A nanobody against a Microviridae nonstructural protein

The surface that this nanobody covers on its target, a nonstructural protein from Microviridae sp., has three parts. A helix presents hydrophobic side chains among arginines, a stretch of strand offers a glutamate, a phenylalanine and exposed backbone, and a loop near the C-terminus mixes charged and nonpolar residues. All structures and binding changes described here are computed predictions, not measurements.

Target sequence: MLVFTVRDAKAEAYMSPFYMKTRGEALRAFMDTVGNPDHLFSKHPEDYSLYALGAFDDSNGTFSLLQEPEFMGSAVDLVKPTA

Starting nanobody: QVQLVESGGGLVQPGGSLRLSCAASGSGYRIYLIGWYRQAPGEQRESVASMQGTGSTHYADSVKGRFTISRDNAKNTVALQMNSLKPEDTAVYYCHALIRLRGEIDDYWGQGTQVTVSS

Modelled complex:
């Protein structure tokens, strides 16, 4: 399982982590959440960005974390037309 | 189908510059994120620089101010300009993208190009 989080730039903090099988699934889930008008990510898209943190090996219960969070995309860029 | 092909690696002296290029082939896809990773022998692969579809860029702290990612839409390519190179920048550099094709978003990787910074 891969490990992900969302950074709240205004709070300068990372939210509780979550798990997906792939980076693509995480980005899709993030995009779906940004598309929900009742969600904070939709209301304040400049504040939220998706990051990868590493992996969790469910065979031995260990984490393998990246040296630093890896940027995967911002909510604001997902709602804007491409350049 | 989609393929990513890197070019531009080589040997340079410390303080020198290189420009890497990544071309994305095929059609019927959308790129959400494209950029560069690097891996030195015995080390974990790390993100170096990335660009979103809107053109927004992001950099690892270790390369900020020295590396610049850019897009050439006429050539459908993404480039990494690497300036003020240091021996610790020595690695294989990989083009990477998160691409939607037929409704699925997946990782795509190039074959890698060697960058060596040495006297």
């Amino acid at each position: 399982m891969l490990v992900f989080t969302v950074r709240d730039a205004k709070a300068e903090a990372y939210m509780s982590p979550f798990y997906m099988k792939t980076r693509g699934e995480a980005l899709r889930a993030f995009m779906d959440t940004v598309g929900n008008p009742d969600h904070l990510f939709s209301k304040h898209p400049e504040d939220y960005s998706l990051y990868a943190l590493g992996a969790f090996d469910d065979s031995n219960g260990t984490f393998s974390l990246l040296q630093e969070p890896e940027f995967m995309g911002s909510a604001v860029d997902l709602v804007k037309p491409t350049a | 189908q989609v393929q990513l092909v890197e070019s531009g690696g080589g040997l340079v002296q410390p303080g020198g510059s290189l420009r890497l290029s990544c071309a994305a082939s095929g059609s019927g896809y959308r790129i959400y994120l494209i950029g560069w990773y690097r891996q030195a022998p015995g080390e974990q692969r790390e993100s170096v620089a990335s660009m979103q579809g809107t053109g927004s860029t992001h950099y690892a702290d270790s390369v900020k101010g020295r590396f610049t990612i850019s897009r050439d839409n006429a050539k459908n390519t993404v480039a990494l300009q690497m300036n003020s190179l240091k021996p610790e920048d020595t690695a294989v550099y990989y083009c990477h993208a998160l691409i939607r094709l037929r409704g699925e978003i997946d990782d795509y990787w190039g074959q890698g190009t060697q960058v060596t910074v040495s006297s």

Numbering is sequential along each chain and follows no antibody scheme. In the starting complex, Leu98, Ile105 and Asp107 of the binder's CDR3 lie along the target helix, between Arg23 and Arg28. Tyr32 of CDR1 rests against target Leu27, Met31 and Leu78. Thr54 and Ser56 of CDR2 hydrogen-bond to target Asp77, and framework Tyr37 to target Glu70. Each variant is made from, and compared with, the best design so far, called the parent.

Evaluating Gln52→Leu, Thr54→Met and Asp107→Asn together suggests far poorer binding. In the parent, Gln52 of CDR2 hydrogen-bonds to target Ser74 and Thr54 to target Asp77, while Asp107 lies against target Arg23. Leucine and methionine cannot replace those bonds, and asparagine removes a negative charge beside an arginine. Any of these may matter, but the variant cannot be placed reliably on the target. The starting design remains the parent.

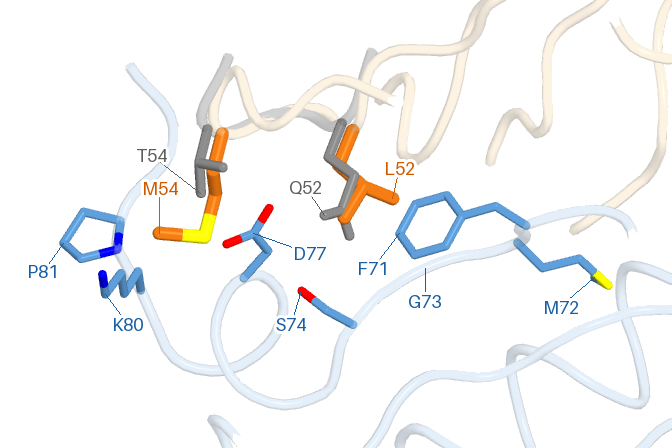
Gln52→Leu and Thr54→Met, laid onto the parent's pose near target Ser74 and Asp77, with old side chains gray, new ones orange and target residues blue. Only one of the repeated predictions is pictured each time, with dashes for its possible hydrogen bonds; the text goes by what most predictions agree on, which may be fewer bonds.

With Gln52→Tyr and Asp106→Glu, the modelled complex appears more stable than the parent's. Tyr52 gives up the bond to target Ser74 for one to the backbone of Met72, and lies against Met72, Gly73, Asp77 and Leu78. In CDR3, Glu106 only grazes target Gly24, where aspartate had no lasting contact. The ring's fit between strand and loop offers a plausible explanation, although the two substitutions are not separated. Both are carried forward.

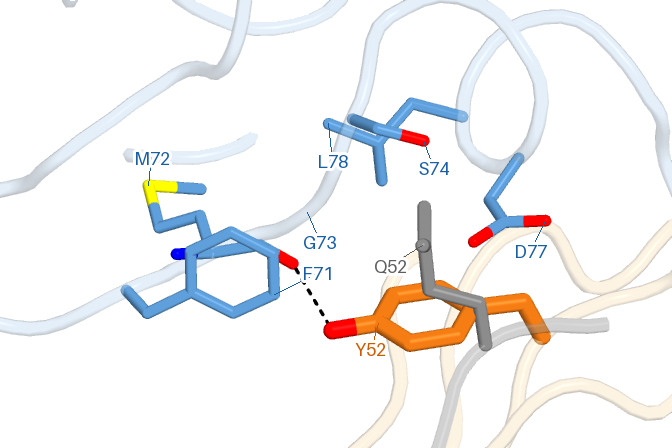
Gln52→Tyr among target Met72, Gly73, Ser74, Asp77 and Leu78.

The binder next receives Thr54→Arg, Leu98→Ser and Glu104→Gln, and the predicted outcome is a steep decline in binding. In the parent, Thr54 bonds to target Asp77, Leu98 covers target Arg23 and Leu27, and Glu104 brushes target Arg28. No dependable arrangement emerges for the variant, so crowding by arginine and loss of the leucine's nonpolar surface are only possibilities. The parent stays.

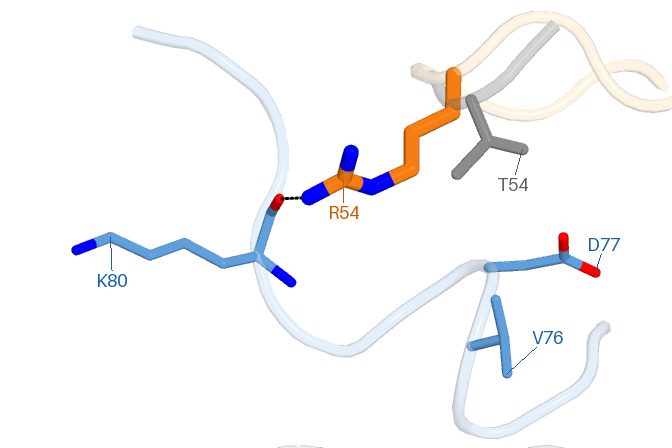
Thr54→Arg beside target Val76, Asp77 and Lys80.

Carrying Arg100→Glu, the binder is predicted to interact more strongly than the parent does. This CDR3 position had held a positive charge close to target Arg28, and glutamate forms a salt bridge with that same residue. The gain probably comes from turning a repulsion into an attraction. Glu100 is retained.

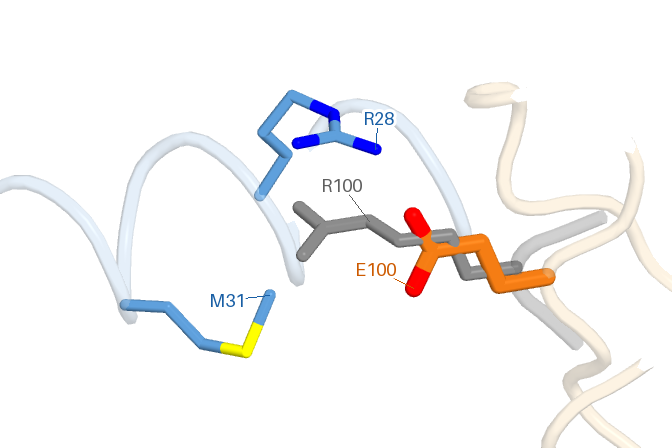
Arg100→Glu with target Arg28 and Met31.

Introduced into the parent, Arg30→Ile tightens computed binding. Both side chains at this CDR1 position rest on target Pro81, but a branched hydrocarbon may suit the proline ring better. Elsewhere, binder Tyr32 gains contact with target Val79 and Lys80, and binder Asp107 forms a salt bridge with target Arg23, while backbone bonding between binder Ile31 and target Thr82 disappears. The benefit may therefore be partly indirect. This variant becomes the parent.

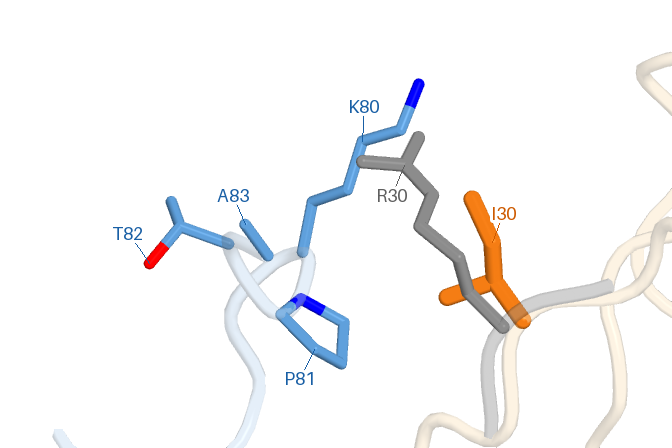
Arg30→Ile near target Lys80, Pro81 and Thr82.

Given His96→Ala, Leu98→Gly and Ile105→Met, all in CDR3, binding is expected to be greatly diminished. Position 96 loses a marginal contact with target Arg23, and position 98 loses its hold on Arg23 and Leu27. Met105 still meets target Arg28 and reaches Met31, but leaves Gly24 and Leu27. Together the substitutions seem to strip away much of the close packing along the helix, and none is kept.

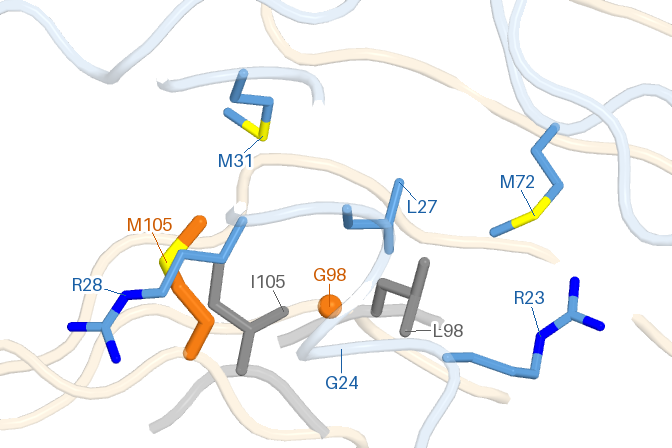
Ile105→Met and Leu98→Gly facing target Arg23, Gly24, Leu27, Arg28 and Met31.

The prediction for Leu33→Ile with Glu100→Arg points to poorer binding. In CDR1, Ile33 settles against target Leu78, which leucine only skimmed. Arg100, however, exchanges salt bridges to target Arg28 and Lys80 for a like charge near Arg28. Because this reverses a substitution that was favorable alone, the arginine is the likelier cause. The parent is unchanged.

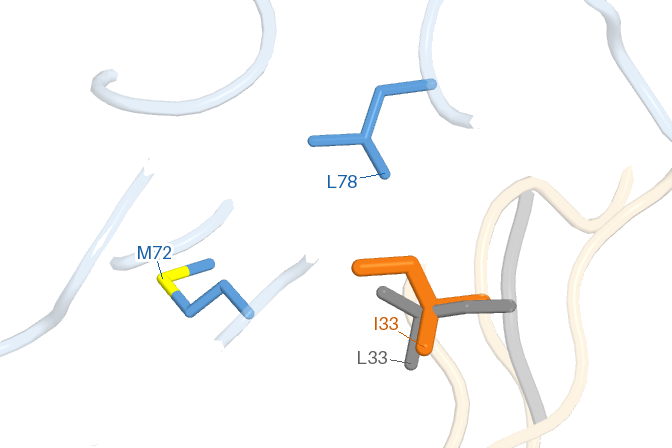
Leu33→Ile with target Met72 and Leu78.

With Tyr32→Ala, Glu100→Tyr and Asp107→Tyr, the computed complex looks much less stable. Tyr32 had spanned the target's helix and loop, from Leu27 and Met31 to Val79, Lys80 and Pro81, whereas alanine scarcely reaches Met31. The new tyrosines find surfaces to lie on, Tyr100 on the loop and Tyr107 on the helix, but the salt bridges of both acids vanish and the binder shifts. Aromatic bulk elsewhere apparently cannot make up for these losses, and the variant is set aside.

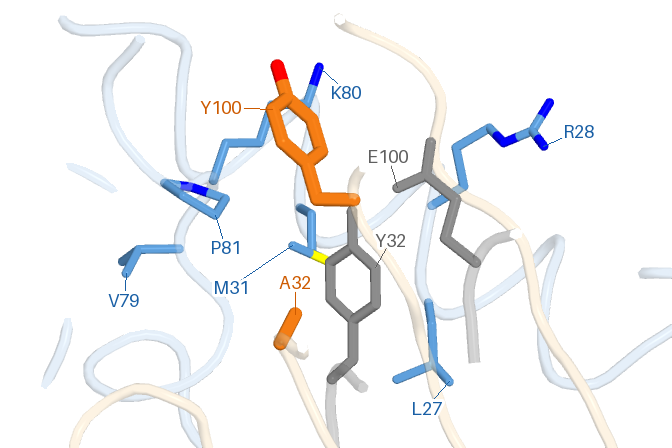
Tyr32→Ala and Glu100→Tyr near target Leu27, Arg28, Met31, Lys80 and Pro81.

Tyr32→Ser, Leu33→Phe and His58→Gly are made together, and predicted binding falls sharply. Serine is too short to span helix and loop as Tyr32 does, phenylalanine adds bulk near target Met72 and Leu78, and glycine removes the CDR2 ring that lay on target Phe71. The variant's placement is too uncertain to show which matters most, and it is dropped.

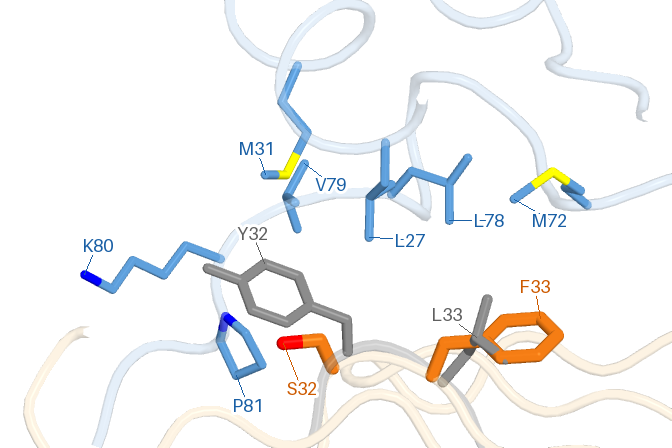
Tyr32→Ser and Leu33→Phe, laid onto the parent's pose near target Leu27, Met31, Met72 and Leu78.

Carrying Ser56→Asn, the binder forms a modelled interaction that roughly matches the parent's. Asparagine keeps the hydrogen bond to target Asp77 and adds some packing against it, while the salt bridge from binder Asp107 to target Arg23 is lost. Either small polar side chain seems able to serve the aspartate. The parent keeps serine.

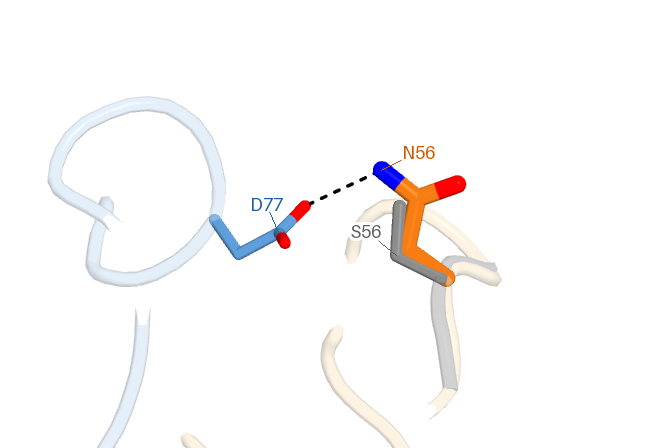
Ser56→Asn beside target Asp77.

Built into the parent, Glu100→Ala greatly loosens predicted binding. The salt bridges to target Arg28 and Lys80 disappear, alanine finds no lasting partner, and binder Tyr32 loses target Val79 and Lys80. This suggests that glutamate contributes an attraction of its own, beyond relieving repulsion. The contacts do not explain why the fall exceeds that of the variant containing Arg100. Glutamate stays.

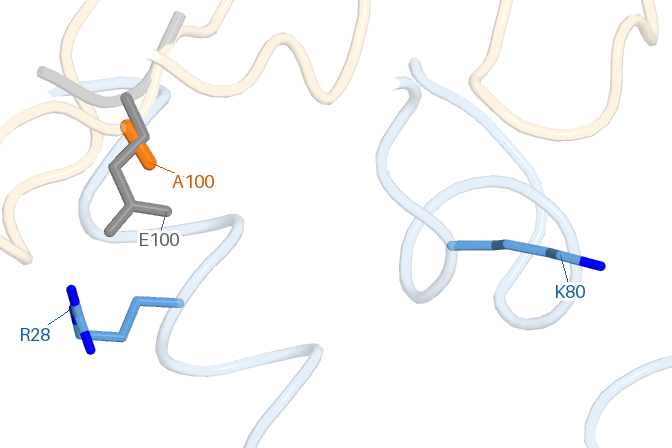
Glu100→Ala with target Arg28 and Lys80.

Given Ile105→Gly, much weaker binding is expected. Isoleucine had covered target Gly24, Leu27 and Arg28, while glycine offers only a backbone hydrogen bond to Arg28. Since target Gly24 has no side chain, it probably leaves a hollow on the helix that isoleucine fills. Binder Tyr32 also loses target Leu27, so the disturbance spreads beyond CDR3. Ile105 remains.

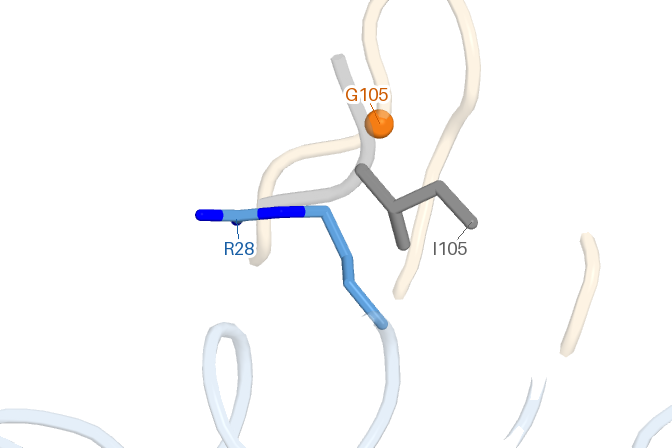
Ile105→Gly near target Arg28, with the parent laid onto the variant's pose.

Evaluating Leu101→Val suggests essentially unchanged binding. Neither side chain at this CDR3 position makes a persistent contact with the target, which probably explains the indifference. The parent keeps leucine.

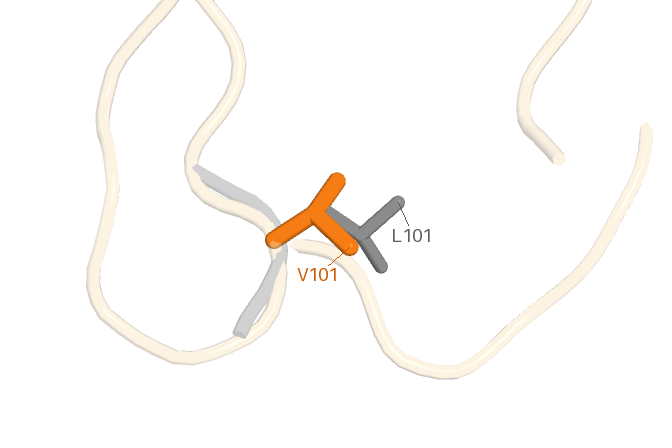
Leu101→Val, with no target residue near enough to be drawn.

With Tyr52→Met, the modelled complex appears less stable. Methionine still lies against target Gly73, Asp77 and Leu78 and picks up Phe71, but loses both the packing and the backbone hydrogen bond at Met72. Contacts from CDR1 to the target loop also lapse. A flexible nonpolar chain seems an incomplete replacement for a rigid ring bearing a hydroxyl, and tyrosine is retained.

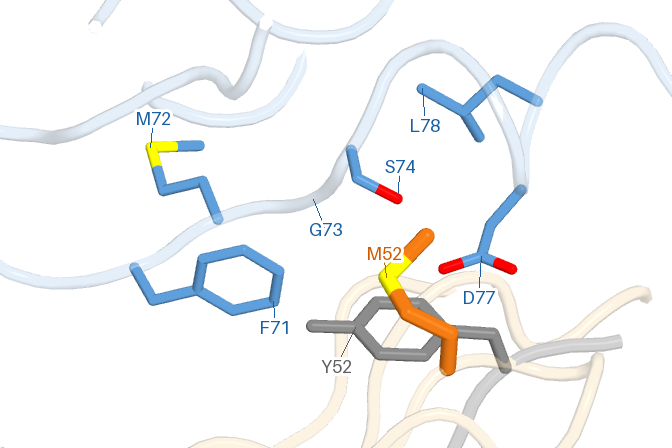
Tyr52→Met among target Phe71, Met72, Gly73, Asp77 and Leu78.

The binder takes Ile31→Gly, Tyr32→Met and Gly103→Tyr, and the computed result is a large decline in binding. Gly31 loses a faint contact with target Pro81, and Met32 keeps only target Met31 from the broad patch that tyrosine covered. In CDR3, Tyr103 preserves glycine's backbone bond to target Arg28. The most visible loss is at position 32, though its share is not isolated. The parent stands.

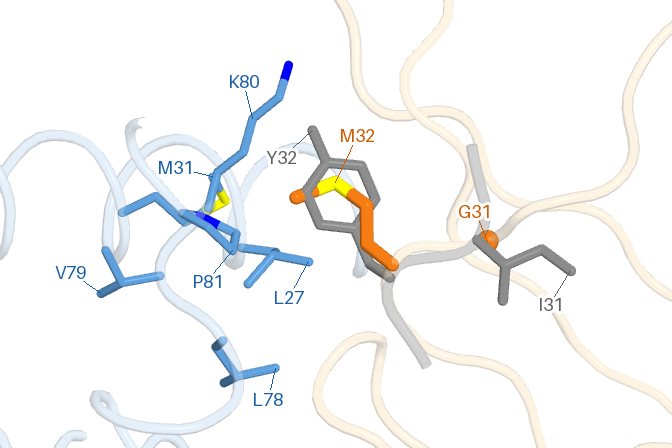
Tyr32→Met and Ile31→Gly near target Leu27, Met31, Val79, Lys80 and Pro81.

Carrying Tyr52→Phe and Ile105→Asp, the binder is predicted to hold the target far more weakly. Phenylalanine keeps the ring's packing but lacks the hydroxyl for bonding to the backbone of target Met72. Asp105 gains a salt bridge to target Lys80 yet abandons Gly24 and Leu27, and the binder shifts. A charge seems poorly suited to this nonpolar site, although both substitutions may contribute. Neither is adopted.

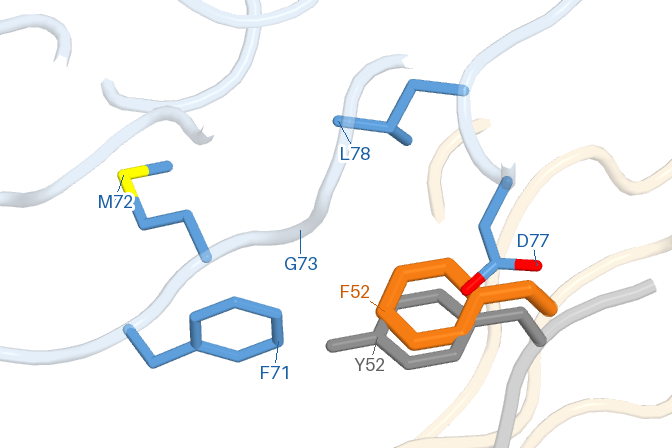
Tyr52→Phe with target Met72, Gly73, Asp77 and Leu78.

Introduced together, Ile30→Arg, Tyr52→Gln and Ser56→Arg loosen modelled binding severely. Arg56 forms a salt bridge with target Asp77, and Gln52 hydrogen-bonds to that aspartate and the backbone of target Ser74. Yet position 52 loses target Met72 and Leu78, and binder residues 30 and 32 both leave target Pro81. The new polar contacts apparently fail to repay the lost packing, though Arg56 cannot be judged apart from the two reversions. The parent is kept.

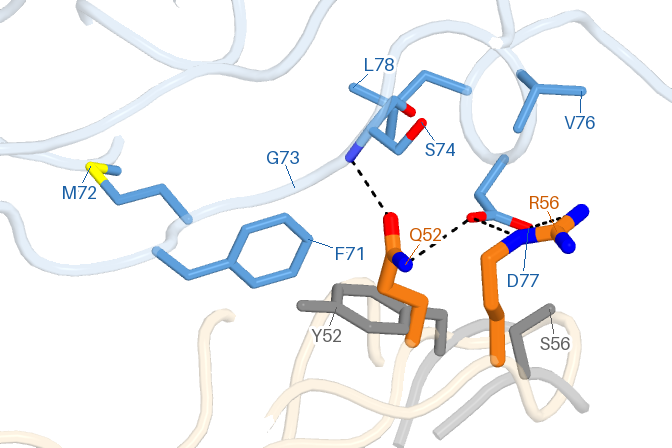
Tyr52→Gln and Ser56→Arg near target Met72, Ser74, Asp77 and Leu78.

Given Leu33→Ile, Ser56→Asn and Leu101→Val, binding is expected to improve. Ile33 turns a glancing contact with target Leu78 into firmer packing, Asn56 both bonds to and rests against target Asp77, and Val101 still has no regular partner. Target Arg23 loses its hydrogen bond to binder Tyr37 and its salt bridge to binder Asp107. Asn56 and Val101 were each about neutral alone, and Ile33 appeared before only alongside Arg100, so the gain may come from Ile33 or from the combination. All three are carried forward.

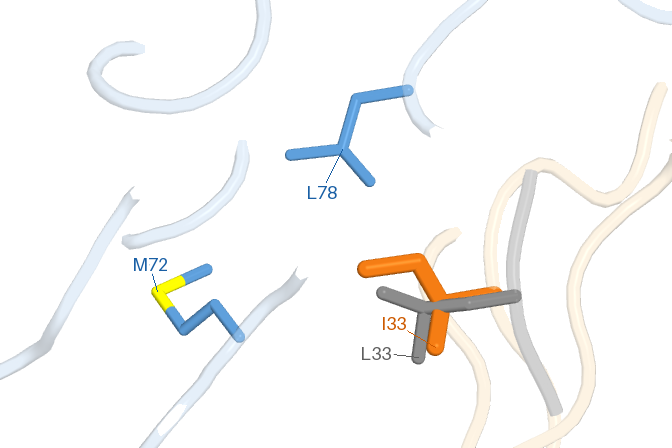
Leu33→Ile beside target Met72 and Leu78.

This variant is the best design overall, with a confidently modelled interface and predicted binding far better than that of the starting nanobody. It carries Arg30→Ile, Leu33→Ile, Gln52→Tyr, Ser56→Asn, Arg100→Glu, Leu101→Val and Asp106→Glu.

Final nanobody: QVQLVESGGGLVQPGGSLRLSCAASGSGYIIYIIGWYRQAPGEQRESVASMYGTGNTHYADSVKGRFTISRDNAKNTVALQMNSLKPEDTAVYYCHALIEVRGEIEDYWGQGTQVTVSS

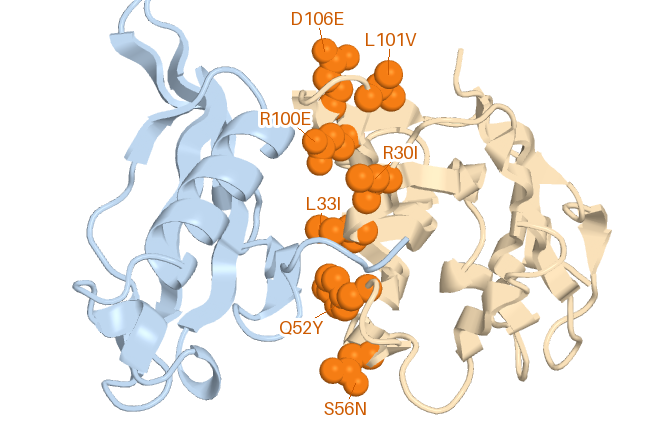
The whole final complex, with the target pale blue, the binder pale orange and side chains that differ from the start shown as orange spheres.

Against the target helix, the predictions favor hydrophobic packing with a negative charge beside it. The clearest evidence, from single substitutions, supports isoleucine at binder position 105, over target Gly24 and Leu27, and glutamate at 100, facing target Arg28. Binder Leu98 and Tyr32 also appear central, the tyrosine bridging helix and loop, although both were replaced only in combinations.

Along the strand and loop, the predictions favor tyrosine at binder position 52, which joins ring packing to a bond with the backbone of target Met72, and isoleucine at 30, against target Pro81. Isoleucine at 33 may suit target Leu78. Small polar side chains at 54 and 56 serve target Asp77, while binder position 101 accepts leucine or valine. Framework Tyr37, Gln44 and Ser47 meet the target from Leu65 to Glu70 but remain untested.

The changes to avoid, by these predictions, are removing or reversing the charge at binder position 100, shrinking the side chains at 32, 98 and 105, and giving up the tyrosine at 52. Variants that gain a new salt bridge while surrendering established packing are computed to bind much more weakly.